Designing a nanobody against a Vibrio DUF3024 protein

How can a binder cover a patch of greasy side chains while satisfying the charges and backbone groups scattered among them? That is the problem on this DUF3024 domain-containing protein from Vibrio, where isoleucines, prolines and phenylalanines lie close to acidic residues and loop backbone. Burying hydrocarbon is generally favorable, but burying a polar group without a partner carries a cost.

Target sequence: MAFSEFECARYLKMMEQCVEAIRPPQAIRAQIDFVAEIDNQSLMLYELSSSFSRDGSTQRYPVAKITYVKTKKHWVLYGMRASGKWMKHSTHTLLELAIGTLQADPDSNFFG

Starting nanobody: EVQLVESGGGLVQAGGSLRLSCVASGIILSKPQMAWYRQPPGNERDWVATIFGTRTFYADSVKGRFTVSRDNAKNTLYLQMNSLEPEDTATYYCWDQLRKIWGQGTLVTVSS

The predicted pose of the binder on its target:
């Protein structure tokens, strides 16, 4: 079951605040930046990269997702592995705790 | 209390090298992004280098001469500065993006 319109707005705002906290300096945002989206029951974080060709193409790479598991009433934080598979990192009773863990990247799983 | 403390500045002849250190106290350094800025005498603070995860980014004026690195075990950010020029004379600051804090600065003077 998808989030309500109110929930989507609230959660996206929280993720956008996370994006602003991790964004690189303006001078390099053409090379690396971040964007957040909601996808069904998940909050998604993507890295944006432009090509070196200067044709302006931007590629989106999944970095992390935070999924609400309604039956367990908790949030699961996942990281993207080089294999292209999601790997469970941690579970949290509060969304802000999952987001805080993502921002801190304590095990160097998300950014690097 | 949270502090960033830079060290390693000093007087060096053009063509020389210095290694700056930034040690955090009261916090674990942010893994998503740490940066070096510099403020030449009488000028605004300029971006020098950023480390984002394992990736590094440099201002054009220092590319190829400066290297930023991080040792998470020592909670320390480094800036290796080679082939120094008089134009590199500045107070150098480290920056923690997550916490929005500056260090106190360390003065680098490059003489001809």

All structures and outcomes here come from computed predictions, with no affinity ever measured. Residues are numbered sequentially along each chain, without an antibody numbering scheme. Every substitution is in the binder, and each variant is compared with the parent, the best design so far.

At the start, the binder's CDR2 loop supplies Phe52 and Phe57 to the target's hydrophobic patch and Arg55 to a salt bridge with the target's Glu47. Framework Trp47 of the binder lies against the target's Pro25, Ala27 and Ile28, while CDR1 and CDR3 reach the target around Ile22 and Gln103.

The first variant combines F52N and F57V, and predicted binding is greatly reduced. In the parent, Phe52 rests against the target's Ile32, Phe34 and Phe111, and Phe57 covers its Ile28, Gln31 and Ile32. The variant cannot be placed reliably on the target. Trading two rings for a polar amide and a short branch probably removes too much hydrophobic surface.

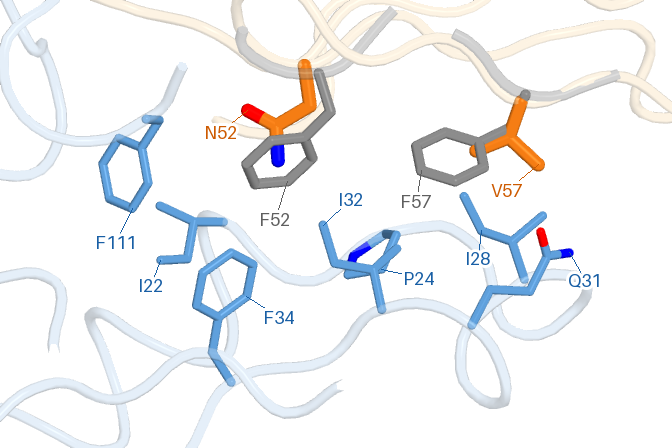
F52N and F57V, laid onto the parent's pose near the target's Ile28, Ile32, Phe34 and Phe111, with old side chains gray, new ones orange and target residues blue. In every panel, a dashed line is a polar contact in that particular model; the text counts only contacts that most of the models share.

With F57V alone, predicted binding is again sharply reduced. No dependable pose emerges, so this substitution is enough to do the damage. Valine is hydrophobic but probably too short to span the target's Ile28 and Ile32 as the ring does.

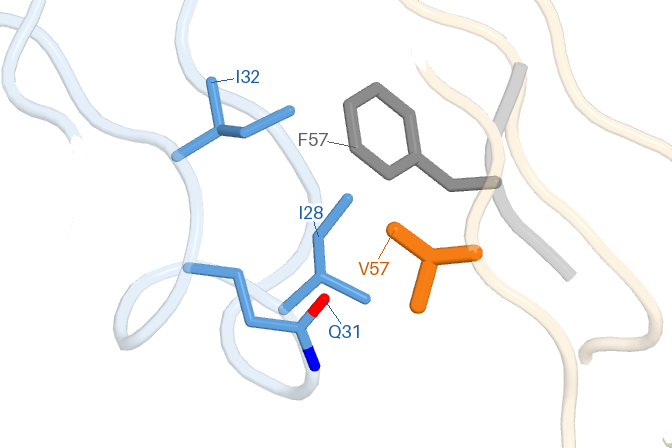
F57V beside the target's Ile28, Gln31 and Ile32.

Pairing T54V with F57Y reduces predicted binding. The binder's Thr54 had hydrogen-bonded to the backbone of the target's Gly112, and valine has a similar shape without the hydroxyl. Tyrosine keeps the ring at 57 but adds a polar tip near hydrocarbon. Either could matter, and the pose is too uncertain to tell.

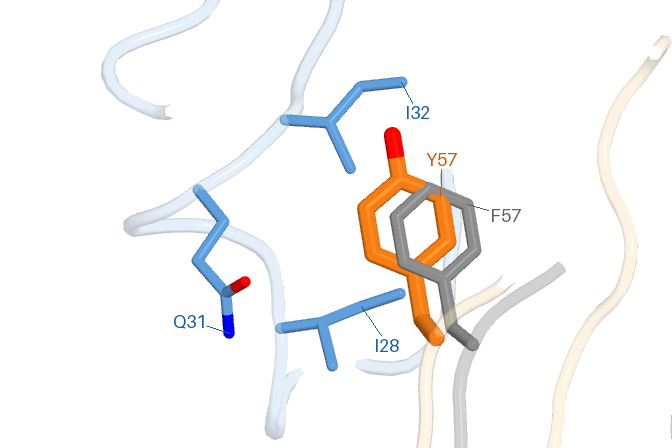
F57Y beside the target's Ile28, Gln31 and Ile32.

T54S improves predicted binding and becomes the parent. Serine keeps the hydroxyl and drops a methyl group, yet in this model it only grazes the target's Gly112. Elsewhere, the binder's Gln97 gains a hydrogen bond to the backbone of the target's Glu20. The smaller residue may let the binder settle differently, but the local contacts do not explain the gain.

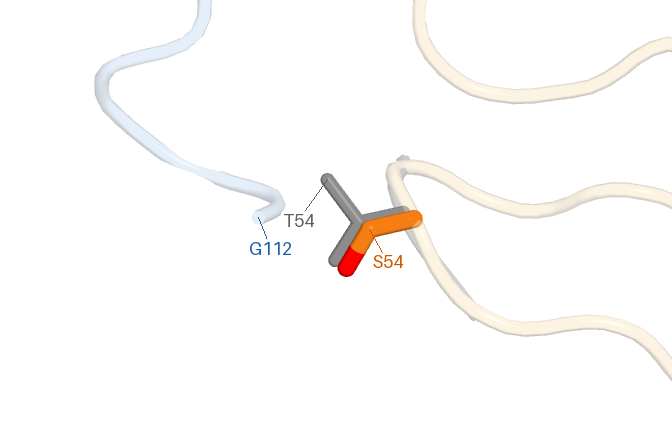
T54S next to the target's Gly112.

With K31R and L98M together, predicted binding is improved, and both are carried forward. In CDR1, Lys31 only skimmed a target loop, whereas arginine lies along that loop's Asp105 and Pro106 and hydrogen-bonds to Ser108 and the Pro106 backbone. Its broad guanidinium group suits such a run of acceptors. In CDR3, Met98 keeps leucine's contact with the target's Gln103, adds Ala104, and makes a backbone-to-backbone hydrogen bond with Ala21. The binder's Pro32 also reaches the target's Ile22. Neither substitution can be credited separately.

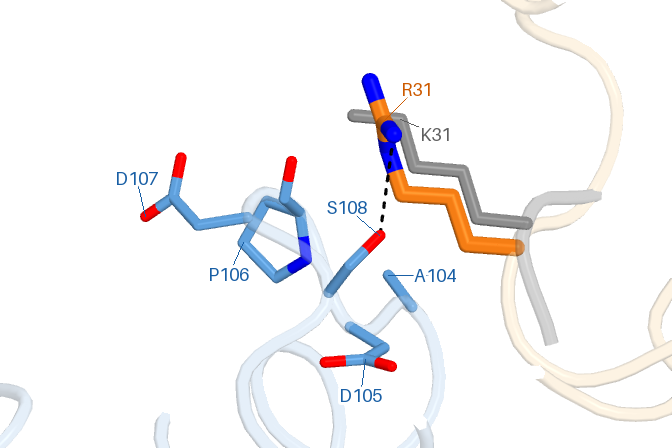
K31R along the target's Ala104, Asp105, Pro106, Asp107 and Ser108.

G53Y leaves predicted binding greatly reduced. The binder's Gly53 sits at the fringe of the target's Phe111 and Gly112, and with tyrosine there the complex has no trustworthy pose. A large ring may not fit among this parent's neighboring side chains.

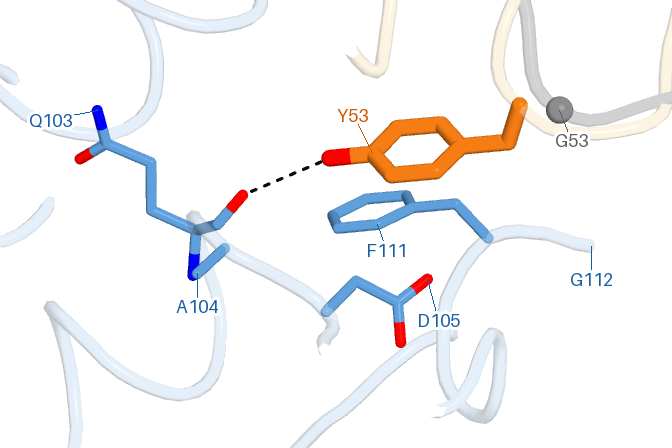
G53Y near the target's Gln103, Asp105, Phe111 and Gly112.

The next variant carries R55T and K100Y, and its predicted binding is much reduced. Threonine has neither the charge nor the reach to replace the binder's Arg55 opposite the target's Glu47. The binder's Lys100 was only marginally in touch with the target's Glu20. Losing the salt bridge is a plausible cause, but both substitutions remove positive charge near a glutamate, and no clear pose separates them.

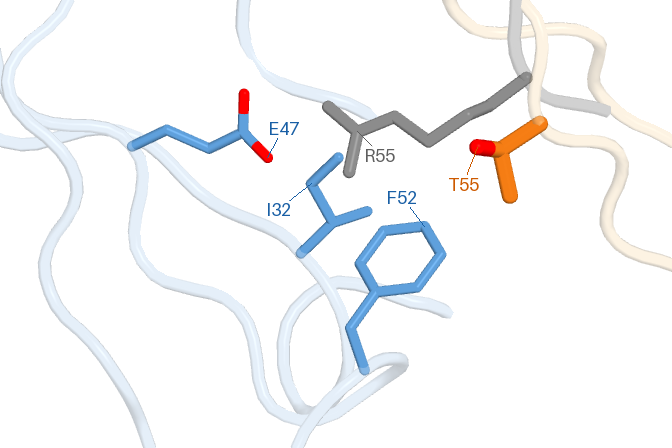
R55T with the target's Ile32, Glu47 and Phe52.

For R31Y with F52A, predicted binding is strongly reduced. Tyrosine cannot offer the target's Pro106 and Ser108 the same hydrogen-bond donors as arginine, and alanine leaves only a methyl group facing the target's Ile32, Phe34 and Phe111. The pose is unreliable, and either loss could be responsible.

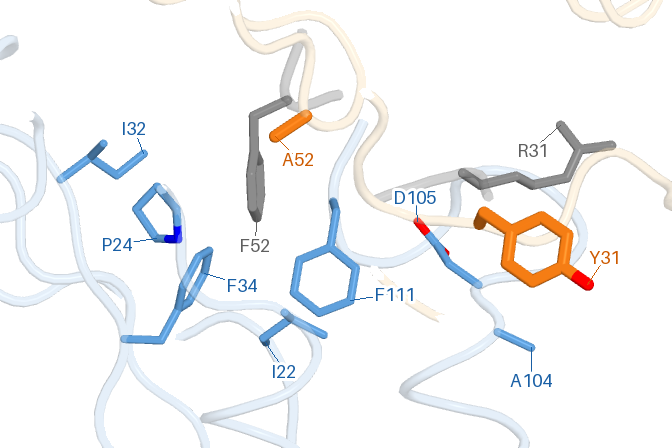
R31Y and F52A with the target's Ile32, Phe34, Asp105 and Phe111.

F52V with M98V also brings a large reduction in predicted binding, without a convincing pose. Valine probably falls short of the target's Phe34 from position 52, and of its Gln103 and Ala104 from position 98. Branching close to the backbone might also disturb the main-chain hydrogen bond between the binder's Met98 and the target's Ala21.

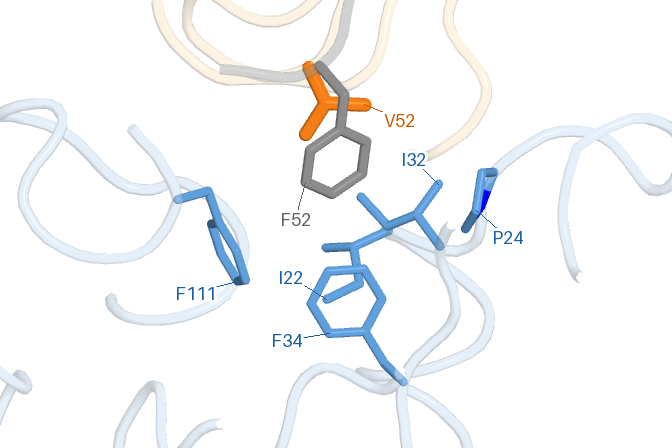
F52V, laid onto the parent's pose, facing the target's Ile22, Ile32, Phe34 and Phe111.

When F52Y and F57H are combined, predicted binding is heavily reduced. Both positions remain aromatic, but each now brings polar atoms toward the hydrophobic patch around the target's Ile32. The cost of stripping water from those atoms may be the reason, though the pose is too doubtful to show it.

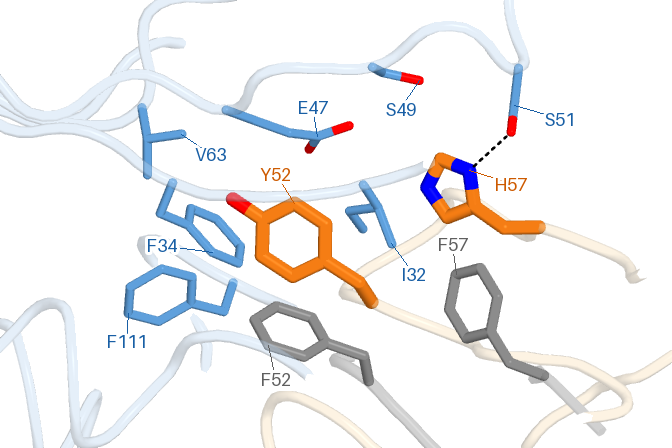
F52Y and F57H with the target's Ile32, Phe34, Glu47 and Phe111.

G53N with F57N greatly reduces predicted binding. One amide enters the spot beside the target's Phe111, and the other replaces the ring over its Ile28 and Ile32. No reliable pose results. Given what F57V does alone, losing that ring may be explanation enough.

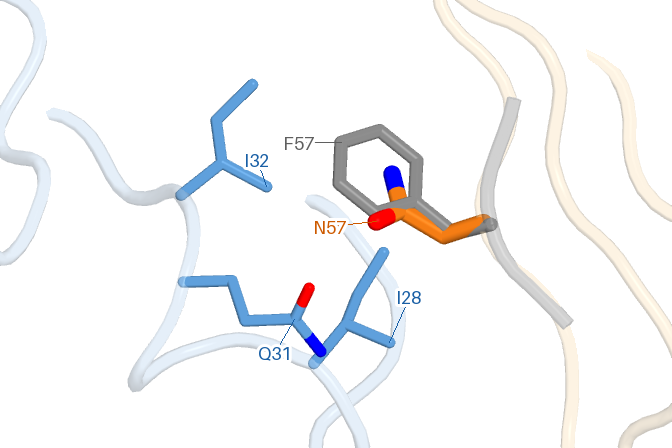
F57N, laid onto the parent's pose, by the target's Ile28, Gln31 and Ile32.

Predicted binding for F52M with F57W is greatly reduced. Here there is a pose to read. Met52 keeps the target's Phe34 and Phe111 but loses Ile32, while Trp57 keeps Ile28 and Ile32 but loses Gln31. In the binder's CDR1, Arg31 lets go of the target's Pro106 and Ser108, and Ser30 instead hydrogen-bonds to the backbone of the target's Ala104 and Asp105. The altered shapes seem to shift the binder, although these exchanges do not fully explain so large a drop.

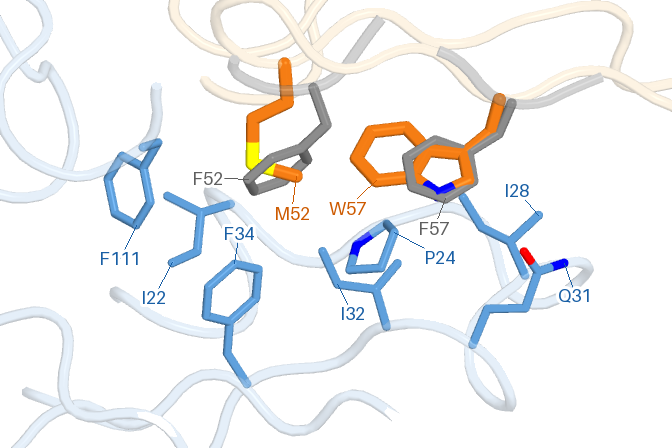
F52M and F57W against the target's Ile28, Ile32, Phe34 and Phe111.

Combining F52L with G53Y improves predicted binding, and this variant becomes the parent. Leu52 keeps the target's Phe34, gives up Ile32 and Phe111, and picks up Ile22. Tyr53 now lies against the target's Ile22, Gln103, Asp105 and Phe111 and hydrogen-bonds to the Gln103 backbone, a good use of a ring with a polar tip. The binder's Gln33 also meets the target's Ile22, while Arg31 loses the target's Pro106 and Pro32 loses its Phe111.

The same tyrosine greatly reduced predicted binding when its neighbor was Phe52, so its effect depends on position 52. The likely reading is that the smaller leucine makes room for tyrosine to take over the target's Phe111. F52L has not been tested alone.

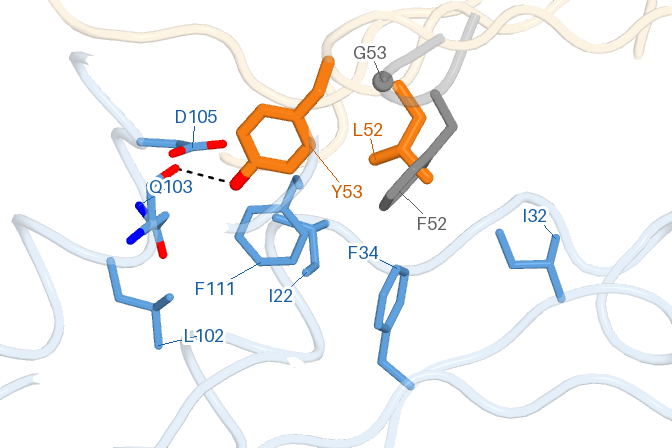
F52L and G53Y among the target's Ile22, Phe34, Gln103, Asp105 and Phe111.

S54N with Q97N reduces predicted binding. In the current parent, Ser54 hydrogen-bonds to the backbone of the target's Gly112, and asparagine preserves that bond. Gln97 bonds to both the backbone and side chain of the target's Glu20, whereas the shorter Asn97 reaches only backbone, at Glu20 and Ala21. The binder's Lys100 also loses the salt bridge it now makes with Glu20, and its Pro32 and Gln33 slip off the target's Ile22. A weaker hold on this helix may explain the result, though the two substitutions cannot be separated.

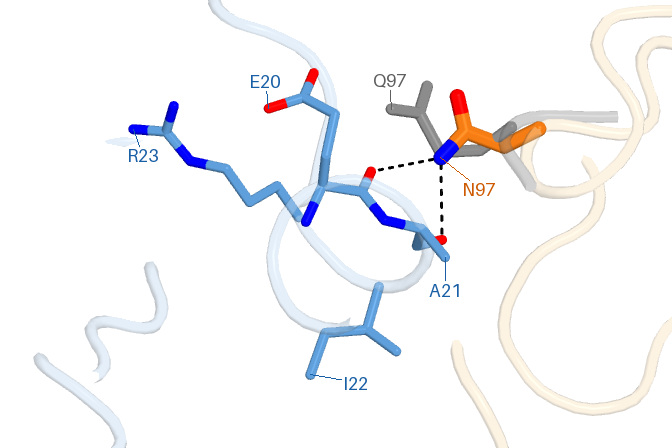
Q97N beside the target's Glu20, Ala21, Ile22 and Arg23.

With P32V and Y53R, predicted binding is sharply reduced. Val32 touches the target's Phe111 instead of Ile22, and Arg53 forms a salt bridge with the target's Glu47 in place of tyrosine's contacts. The binder's Leu52 and Gln33 stop nestling against the target's Ile22, though Gln33 gains a bond to its backbone, and Ser54 loses its bond to the target's Gly112. A new salt bridge apparently cannot repay so much lost packing.

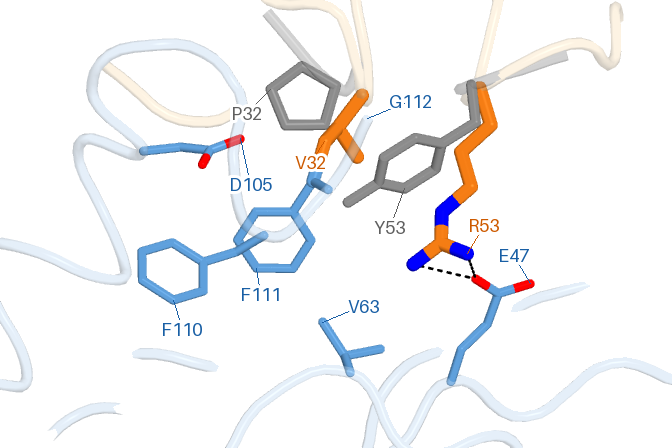
Y53R and P32V, with the parent laid onto the new pose, near the target's Glu47, Asp105, Phe111 and Gly112.

P32L with Y53G likewise gives greatly reduced predicted binding. Leu32 reaches the target's Ile22 and Phe111, but Gly53 only brushes Phe111. The binder's Gln33, Leu52 and Ser54 change contacts just as in the previous variant. That shared pattern suggests Tyr53 organizes this region, although both variants also replace the binder's rigid Pro32.

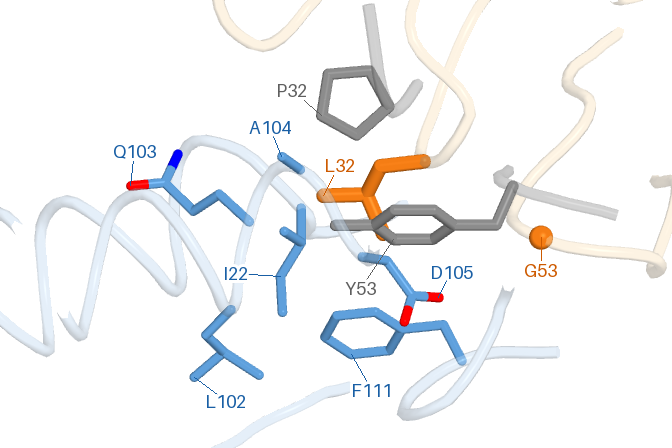
Y53G and P32L with the target's Ile22, Gln103, Asp105 and Phe111.

The best design overall carries K31R, F52L, G53Y, T54S and L98M. Its modelled interface is confident, and its predicted binding is greatly improved over the start.

Final nanobody: EVQLVESGGGLVQAGGSLRLSCVASGIILSRPQMAWYRQPPGNERDWVATILYSRTFYADSVKGRFTVSRDNAKNTLYLQMNSLEPEDTATYYCWDQMRKIWGQGTLVTVSS

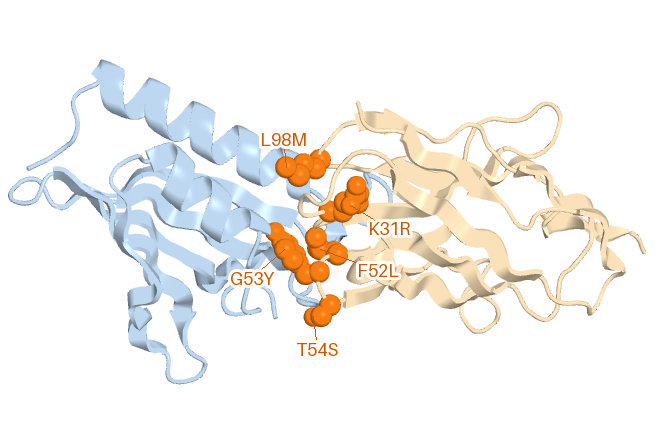
The final complex, with the target pale blue, the binder pale orange and side chains that differ from the start as orange spheres.

The predictions favor a binder with a closely fitted hydrophobic center. Its Leu52 and Tyr53 work as a pair, covering the target's Ile22, Phe34 and Phe111, with Pro32 and Gln33 also closing around Ile22. Phenylalanine at binder position 57 covers the target's Ile28 and Ile32, and no variant replacing it did better. The binder's Trp47 and Thr50 lie against the target's Pro25 but were never varied.

Around that center, the predictions favor a small hydroxyl side chain at binder position 54 for the target's Gly112, arginine at 55 for its Glu47, and Gln97 and Lys100 for its Glu20. The binder's Met98 meets the target's Ala21. Arg31 came in with it but is not a main contact in the final model. Most of these preferences rest on paired substitutions and are therefore tentative. The changes to avoid are very small or polar residues at 52, replacements for the phenyl ring at 57, tyrosine at 53 while 52 is still phenylalanine, and trading central packing for an extra salt bridge.